The target is a DUF1971 domain-containing protein, or possibly one domain of it, and the binder is a nanobody. The site spans strands, loops and a short helical stretch, mixing hydrophobic side chains with charged ones.

Target sequence: MNKFLSRMEKDLVCYKKMPLWSGRVPDGFKCKHNTKVGTWAKLEIYKGSLDFAFLTDKGEITEQFTFTKENQPPFIEPQKWHKIVSCSDDIECQLSFYHKEKAEPQQ

Starting nanobody: QVQLVESGGGSVQAGGSLRLSCAASGYTDIIFAMGWFRQAPGKEREGVAALDTYDGRTYYADSVKGRFTVSLDNAKNTVYLQMNSLKPEDTALYYCAADWGGAEKKLDPSEYNYWGQGTQVTVSA

Predicted structure:
């Protein structure tokens, strides 16, 4: 796990960190949503638990997980449909957005 | 599901002012950015002004800096565009947009998920 996360982090650059959420998550994340092309999301859990589902484009659950500090969510890939099903009252977590380092010519 | 409703468009003489409003409803707590875009006939849609909803940073196209001001009323989920010293070149259909997926380039229309219907601004010489 640590080696895999280290390789992923080398390829991805964080460009936005949201404020910490405590005791709740935004209601909009409990509905079907995804990120844009080229944007990965990372939800880091510091306390509590969070039930999470990947979805089809029609909103059908394809996989469902319970994440905790000891069982962190993976990076969520661009355009992958998902939602938060529920979370514990003691949830503490932080959402961050990443892009791949652009492969532009160096001068 | 975010709905955006623009208002405040109209006709004005050069040198005048207009204030556009964009009210957001629905899942507004997931909006990370809001912005104003415009499209003149025969031209591509371009970014005018934008605002990050969490840190309050503002972004402006060079052509409007010093003349236009974007602001946010969080309590009403409403973004405003104050347009001063208007020029005939500012004539366009103005769109409000909101981003659900972590917009990075705040003036790039491809970064935004949700769009309003547009409100016409016409500036006569």
């Amino acid at each position: 796990m640590n080696k895999f996360l280290s390789r992923m982090e080398k390829d991805l650059v964080c460009y936005k960190k949201m404020p910490l959420w405590s005791g709740r998550v935004p209601d909009g994340f409990k509905c079907k949503h995804n990120t844009k092309v080229g944007t990965w999301a990372k939800l880091e859990i510091y306390k509590g638990s969070l039930d999470f589902a990947f979805l089809t484009d029609k909103g059908e659950i394809t996989e469902q997980f319970t994440f905790t500090k000891e069982n962190q969510p993976p990076f969520i890939e661009p355009q992958k449909w998902h939602k938060i099903v529920s979370c514990s009252d003691d949830i503490e977590c932080q959402l961050s957005f990443y892009h791949k380092e652009k492969a532009e010519p160096q001068q | 599901q975010v709905q955006l409703v623009e208002s405040g468009g109209g006709s004005v003489q050069a040198g005048g002012s207009l204030r556009l409003s964009c009210a957001a409803s629905g899942y507004t707590d997931i909006i990370f950015a809001m912005g104003w875009f415009r499209q003149a006939p025969g031209k591509e849609r371009e970014g005018v002004a934008a605002l990050d909803t969490y840190d309050g940073r503002t972004y402006y196209a060079d052509s409007v800096k010093g003349r236009f001001t974007v602001s946010l009323d969080n309590a009403k989920n409403t973004v405003y565009l104050q347009m001063n010293s208007l020029k005939p070149e500012d004539t366009a259909l103005y769109y409000c947009a909101a981003d659900w997926g972590g917009a990075e380039k705040k003036l790039d229309p491809s970064e935004y998920n949700y769009w309003g219907q547009g409100t016409q601004v016409t500036v006569s010489a």

All structures and outcomes here come from a structural model, so they are plausible predictions that no experiment has checked. Numbering runs sequentially along each chain, not by an antibody scheme. Mutations are always in the binder, and each variant is built from and compared with the reference, the best design so far.

What happens with Thr53Leu, Tyr54Ala and Glu104Gly?

Result: The variant scores below the reference, and its placement is uncertain. Alanine removes the CDR2 ring that lies against target Met18 and Pro19, and glycine removes the CDR3 side chain that hydrogen-bonds to target His99. Either loss could matter; Thr53 has no steady contact.

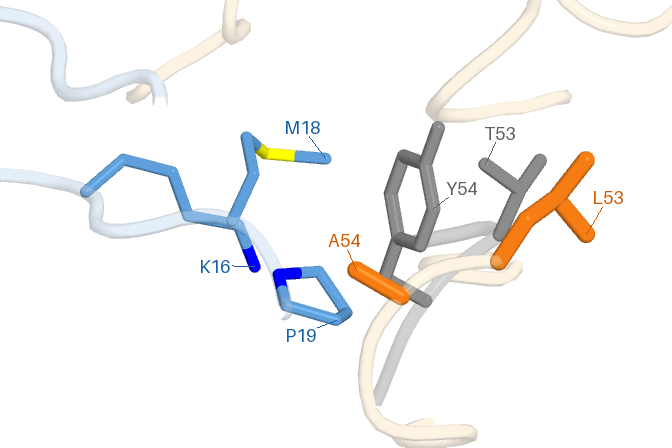
Tyr54Ala and Thr53Leu near target Lys16, Met18 and Pro19, with old side chains gray, new ones orange and target residues blue. The close-ups each come from a single predicted structure, whose polar contacts are dashed; the discussion ignores those that don't recur across predictions.

How do Gly102Tyr and Ala103Phe fare in CDR3?

Result: They score below the reference, with no dependable binding geometry. Gly102 hydrogen-bonds through its backbone to target Tyr15, which Ala103 only grazes. Two added rings may crowd this close approach.

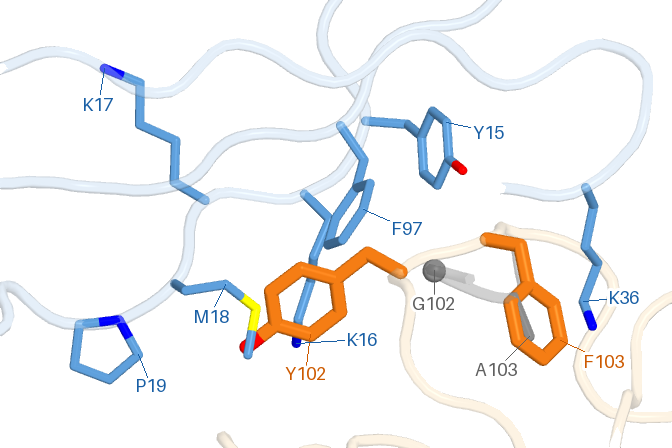
Gly102Tyr and Ala103Phe, overlaid on the reference pose, near target Tyr15, Lys16 and Phe97.

What about Asp29Glu, Gly102Lys and Tyr112Asp?

Result: This variant scores far below the reference and cannot be placed reliably. In CDR1, Asp29 forms a salt bridge with target Arg24 and hydrogen-bonds to the backbone of target Asp27 and Gly28, an arrangement that longer glutamate may not fit. Lys102 also brings positive charge toward a lysine-rich surface, while Tyr112 has little contact to lose.

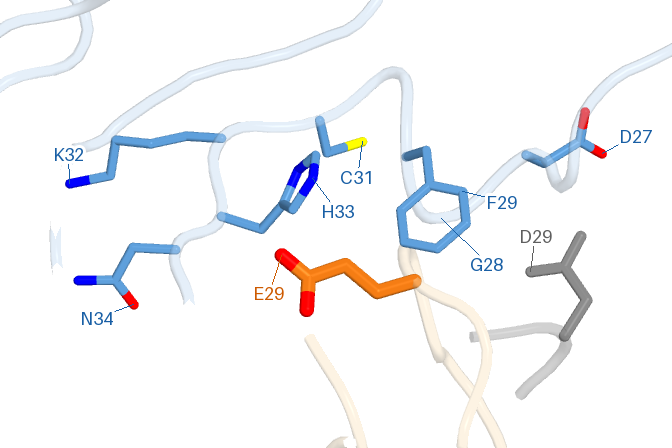
Asp29Glu, overlaid on the reference pose, near target Asp27, Gly28 and Phe29.

What follows from Asp29Tyr with Tyr54Pro?

Result: The pair scores far below the reference, leaving the pose unresolved. Tyrosine cannot keep the salt bridge to target Arg24, and proline replaces the aromatic ring over target Met18 and Pro19 while constraining the loop.

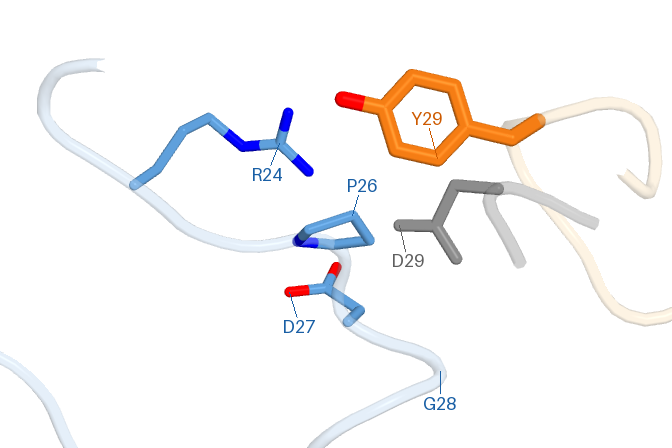
Asp29Tyr, overlaid on the reference pose, near target Arg24, Pro26 and Asp27.

How does Trp100Leu with Glu104Gly compare?

Result: It scores far below, without a trustworthy pose. Leucine offers less surface than the tryptophan resting on target His33, and glycine gives up Glu104's contacts with target Tyr15 and His99.

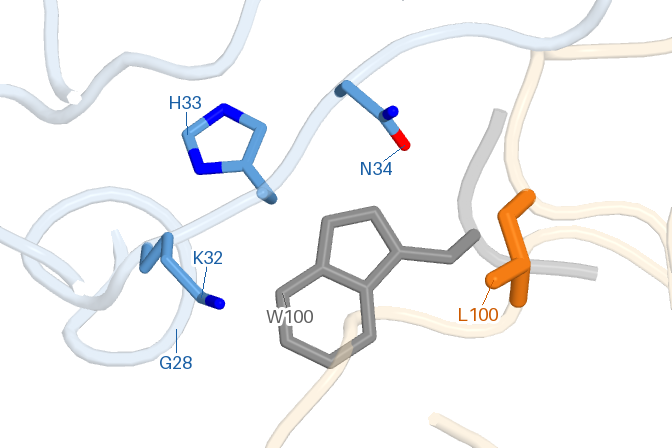
Trp100Leu near target Lys32, His33 and Asn34.

What do Tyr27Phe and Asp29Glu do in CDR1?

Result: Together they score far below the reference, and the model cannot settle on a placement. Phenylalanine retains the ring that meets target Gly28 and Cys31, and glutamate retains the charge facing target Arg24. The lost hydroxyl or the extra reach may matter, but this variant cannot separate them.

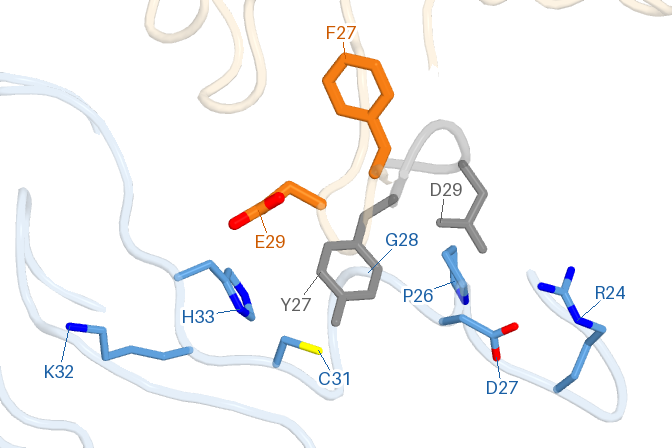
Asp29Glu and Tyr27Phe, overlaid on the reference pose, near target Arg24, Gly28 and Cys31.

Where do Asp52Ser, Asp55Glu and Gly102Tyr land?

Result: They score far below the reference, with the binding mode unclear. Serine removes Asp52's salt bridge to target Lys16, a residue Asp55 only brushes. Tyrosine again adds bulk where the backbone approaches target Tyr15.

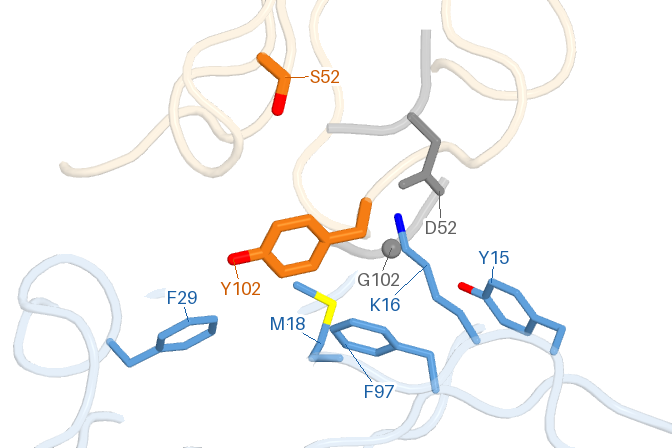
Gly102Tyr and Asp52Ser near target Tyr15, Lys16 and Phe97.

What comes of Asp29Lys, Ile30Thr and Gly101Ser?

Result: The combination scores far below the reference, and no reliable pose emerges. Lysine turns the attraction to target Arg24 into likely repulsion. Threonine reduces the hydrophobic surface against target Gly28 and Phe29, and serine adds a side chain where glycine skims target Lys36 and Phe97.

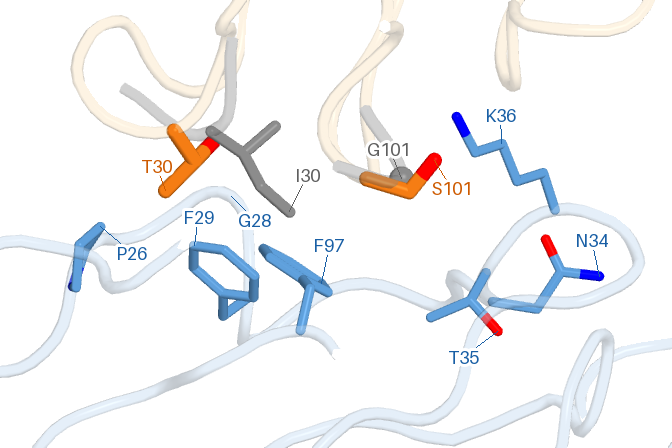
Gly101Ser and Ile30Thr near target Gly28, Phe29, Lys36 and Phe97.

How do Phe32Val and Glu111Arg perform?

Result: This pair scores below the reference, with an uncertain placement. Phe32 sits against the target's hydrophobic patch of Met18, Phe29 and Phe97, which valine probably cannot cover. Arginine puts positive charge where Glu111 meets target Lys36.

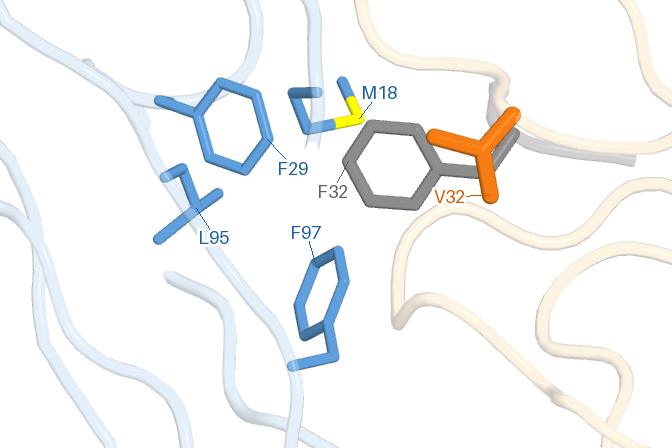
Phe32Val near target Met18, Phe29, Leu95 and Phe97.

What is the effect of Tyr27Asp with Glu111Tyr?

Result: The variant scores far below the reference and lacks a credible pose. Aspartate replaces the ring against target Gly28 and Cys31 with a charge near the target's own Asp27. Tyrosine at 111 removes an acid beside target Lys36.

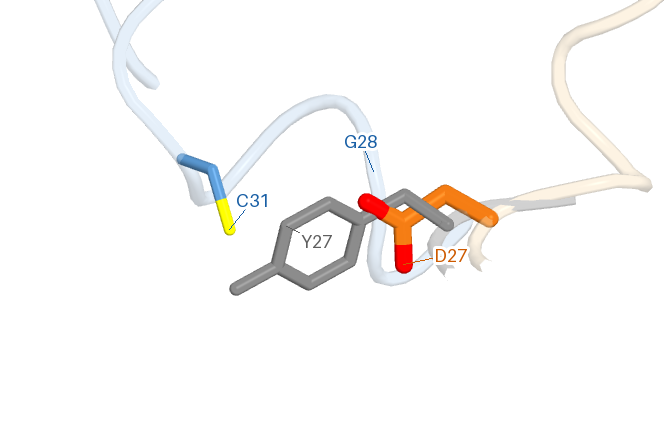
Tyr27Asp near target Gly28 and Cys31.

And Phe32Asn with Glu104Leu?

Result: These score below the reference, again without a firm placement. Small, polar asparagine seems ill suited to the patch around target Met18 and Phe29, and leucine cannot reproduce Glu104's hydrogen bond to target His99.

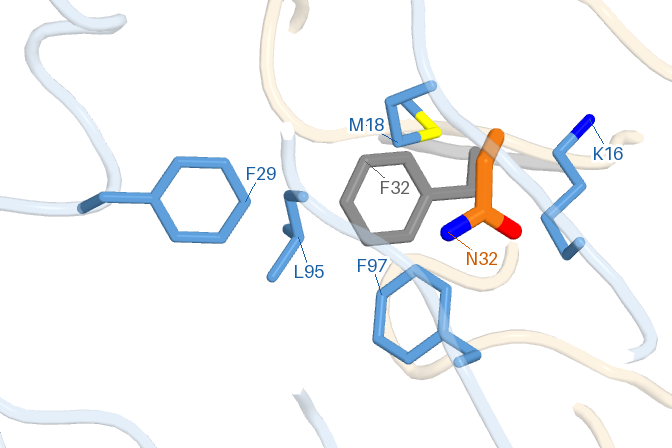
Phe32Asn near target Met18, Phe29 and Phe97.

What do Tyr54Ala, Asp55Trp and Gly102Tyr bring?

Result: The variant scores far below the reference, its pose in doubt. It strips the ring from target Met18 and Pro19, swaps an acid near target Lys16 for a bulky group, and may crowd target Tyr15.

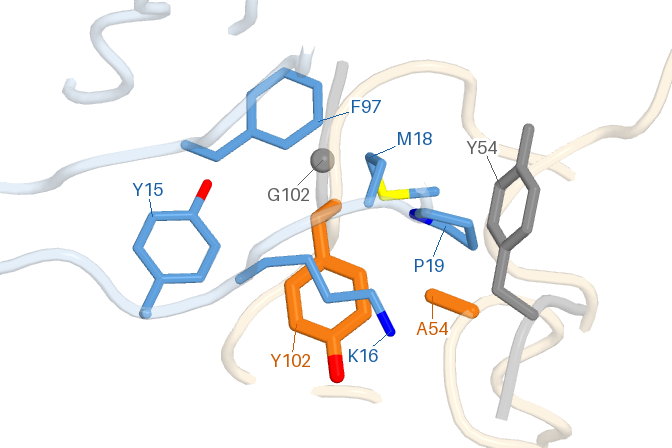
Gly102Tyr and Tyr54Ala, overlaid on the reference pose, near target Tyr15, Met18 and Pro19.

How does Phe32Tyr with Gly102Asp compare?

Result: It scores above the reference and replaces it, so both mutations carry forward. Tyr32 stays against target Met18 and Phe29, trading contact with target Phe97 for Pro19. Asp102 keeps the backbone hydrogen bond to target Tyr15, adds one to the backbone of target Lys36, and nestles against that lysine and target Phe97. A short acid plausibly suits this basic spot, though neither mutation is tested alone.

Elsewhere, Glu111 gains a salt bridge to target Lys36 but loses its backbone bond there. Asp99 loses its bridge to that lysine, and Tyr54 leaves target Met18.

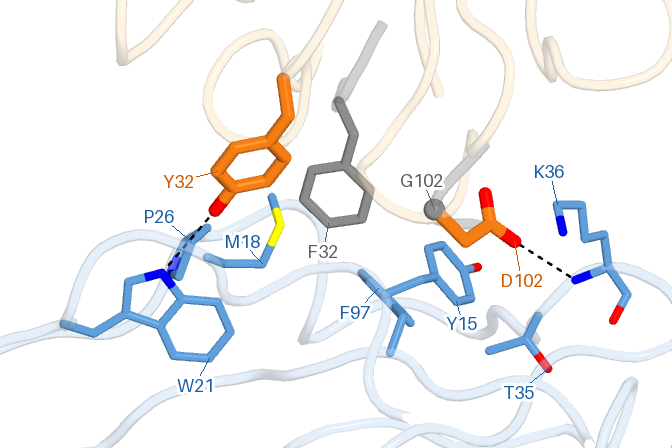
Phe32Tyr and Gly102Asp near target Tyr15, Met18, Trp21, Lys36 and Phe97.

What happens with Tyr54Trp, Gly101Lys and Asp102Glu?

Result: They score far below the new reference, and the pose becomes unreliable. All three enlarge side chains, at sites facing target Pro19, Lys16 and Lys36 respectively. Crowding or repulsion between lysines could be responsible.

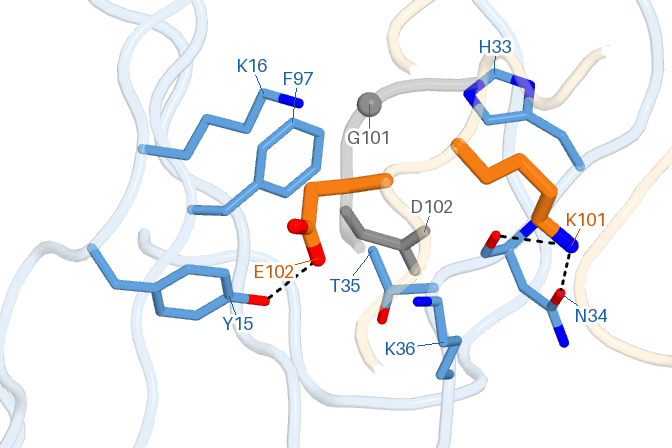
Asp102Glu and Gly101Lys near target Tyr15, Lys16, Lys36 and Phe97.

What about Ile30Trp, Lys106Leu and Asn113Glu?

Result: This variant scores above the reference and becomes the new one. Trp30 keeps isoleucine's contacts with target Gly28 and Phe29, and its broad ring also reaches target His33. Leu106 makes no steady contact but removes a positive charge near target Lys16. Position 113 has no steady contact before or after.

Asp99 and Asp102 now both form salt bridges with target Lys36, while Glu111 exchanges its bridge and packing there for a backbone hydrogen bond. Trp100 loses touch with target Asn34. Wider packing and better charge matching may both contribute.

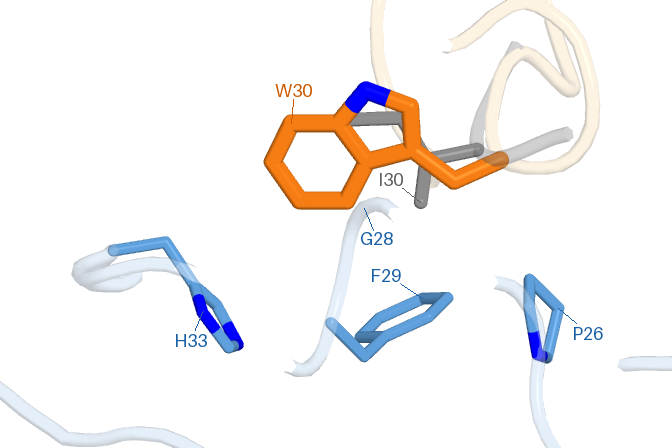
Ile30Trp near target Gly28, Phe29 and His33.

How do Asp99Phe and Asp102Ser fare?

Result: The pair scores far below the reference, with no convincing placement. Both acids that bridge to target Lys36 are gone, which suggests that this lysine needs a negative partner.

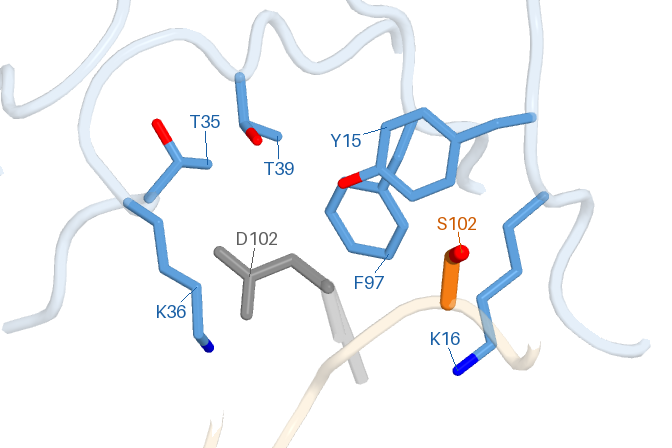
Asp102Ser, overlaid on the reference pose, near target Tyr15, Lys36 and Phe97.

What do Asp52Glu and Tyr54Phe do in CDR2?

Result: They score above the reference, and both are kept. Glu52 only grazes target Lys16, as Asp52 does by this stage, and Phe54 rests on target Pro19 just as tyrosine does. Glu111 regains packing against target Lys36, but the contacts do not clearly explain the gain.

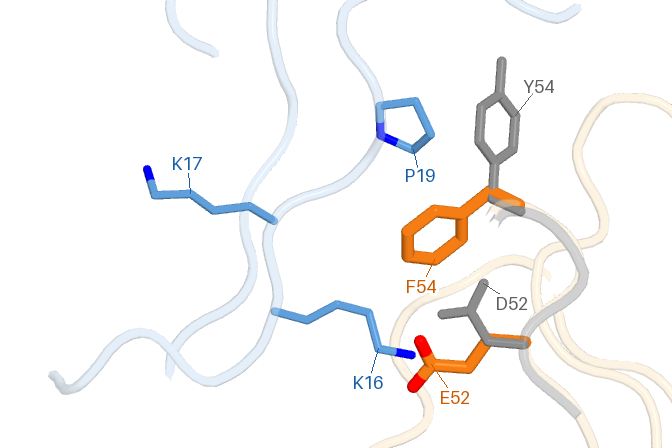
Tyr54Phe and Asp52Glu near target Lys16, Lys17 and Pro19.

Where do Tyr27Asn, Trp30Tyr and Asp102Asn land?

Result: The variant scores far below the reference. Asn27 still touches target Gly28 but loses target Asp27 and Cys31, and Tyr30 no longer reaches target His33. Asn102 keeps the hydrogen bonds and adds contact with target Thr39, but forfeits the salt bridge to target Lys36. Glu111 also loses its packing on that lysine, while Phe54 gains target Met18. Smaller CDR1 side chains and the missing charge are plausible causes.

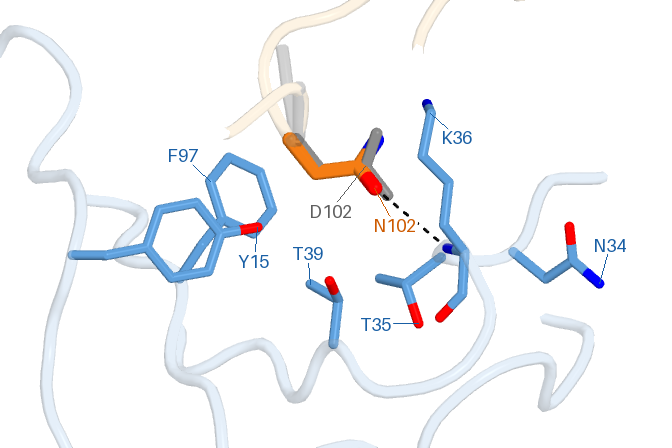
Asp102Asn near target Tyr15, Lys36, Thr39 and Phe97.

What follows from Trp100Tyr with Glu104His?

Result: These score below the reference. Tyr100 keeps tryptophan's contacts with target Phe29, His33 and Phe97, losing target Thr35 but hydrogen-bonding to the backbone of target Asn34. His104 lies against target Tyr15 and His99 without glutamate's hydrogen bond, and Glu111 loses packing on target Lys36. The new bond apparently does not offset these losses.

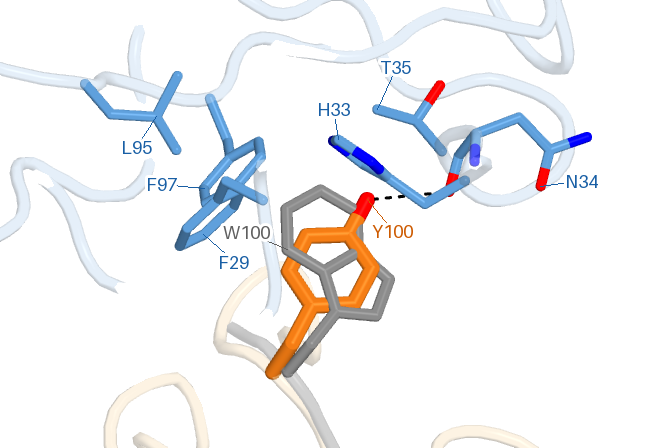
Trp100Tyr near target Phe29, His33, Asn34, Thr35 and Phe97.

The best design overall carries Ile30Trp, Phe32Tyr, Asp52Glu, Tyr54Phe, Gly102Asp, Lys106Leu and Asn113Glu. It scores far above the start, and its interface is predicted with confidence.

Final nanobody: QVQLVESGGGSVQAGGSLRLSCAASGYTDWIYAMGWFRQAPGKEREGVAALETFDGRTYYADSVKGRFTVSLDNAKNTVYLQMNSLKPEDTALYYCAADWGDAEKLLDPSEYEYWGQGTQVTVSA

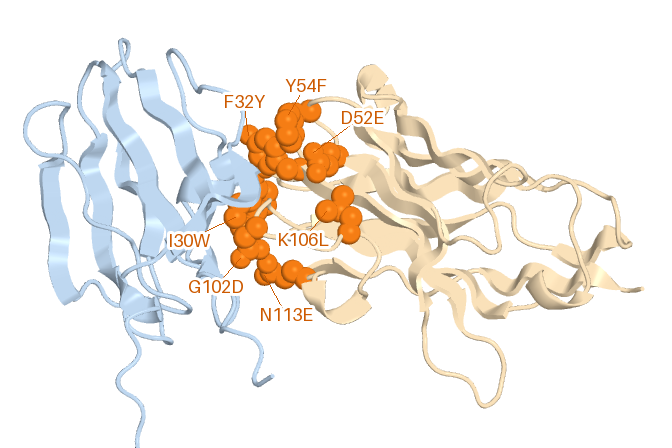
The whole final complex, with the target pale blue, the binder pale orange and side chains that differ from the start as orange spheres.

What does this target want from a binder?

The predictions favor aromatic cover for its hydrophobic surface. Binder Trp30 and Trp100 meet target Phe29 and His33, with Trp100 also reaching target Phe97. Tyr32 covers target Met18, Pro19 and Phe29, and in the final model hydrogen-bonds to target Trp21. Tyr27 lies against target Gly28 and Cys31, and Phe54 against target Pro19.

They also favor well-placed acids: binder Asp29 for target Arg24, Asp99 and Asp102 for target Lys36 with Glu111 alongside, and Glu104 for target His99. Small residues at binder positions 101 and 103 appear to let the backbone hydrogen-bond to target Lys16.

The predictions disfavor shrinking the aromatic side chains, lengthening or neutralizing the aspartates at 29 and 102, crowding positions 101 to 103, and adding positive charge opposite the target's lysines or Arg24. Because every variant combines mutations, these preferences are inferred from patterns rather than from any isolated change.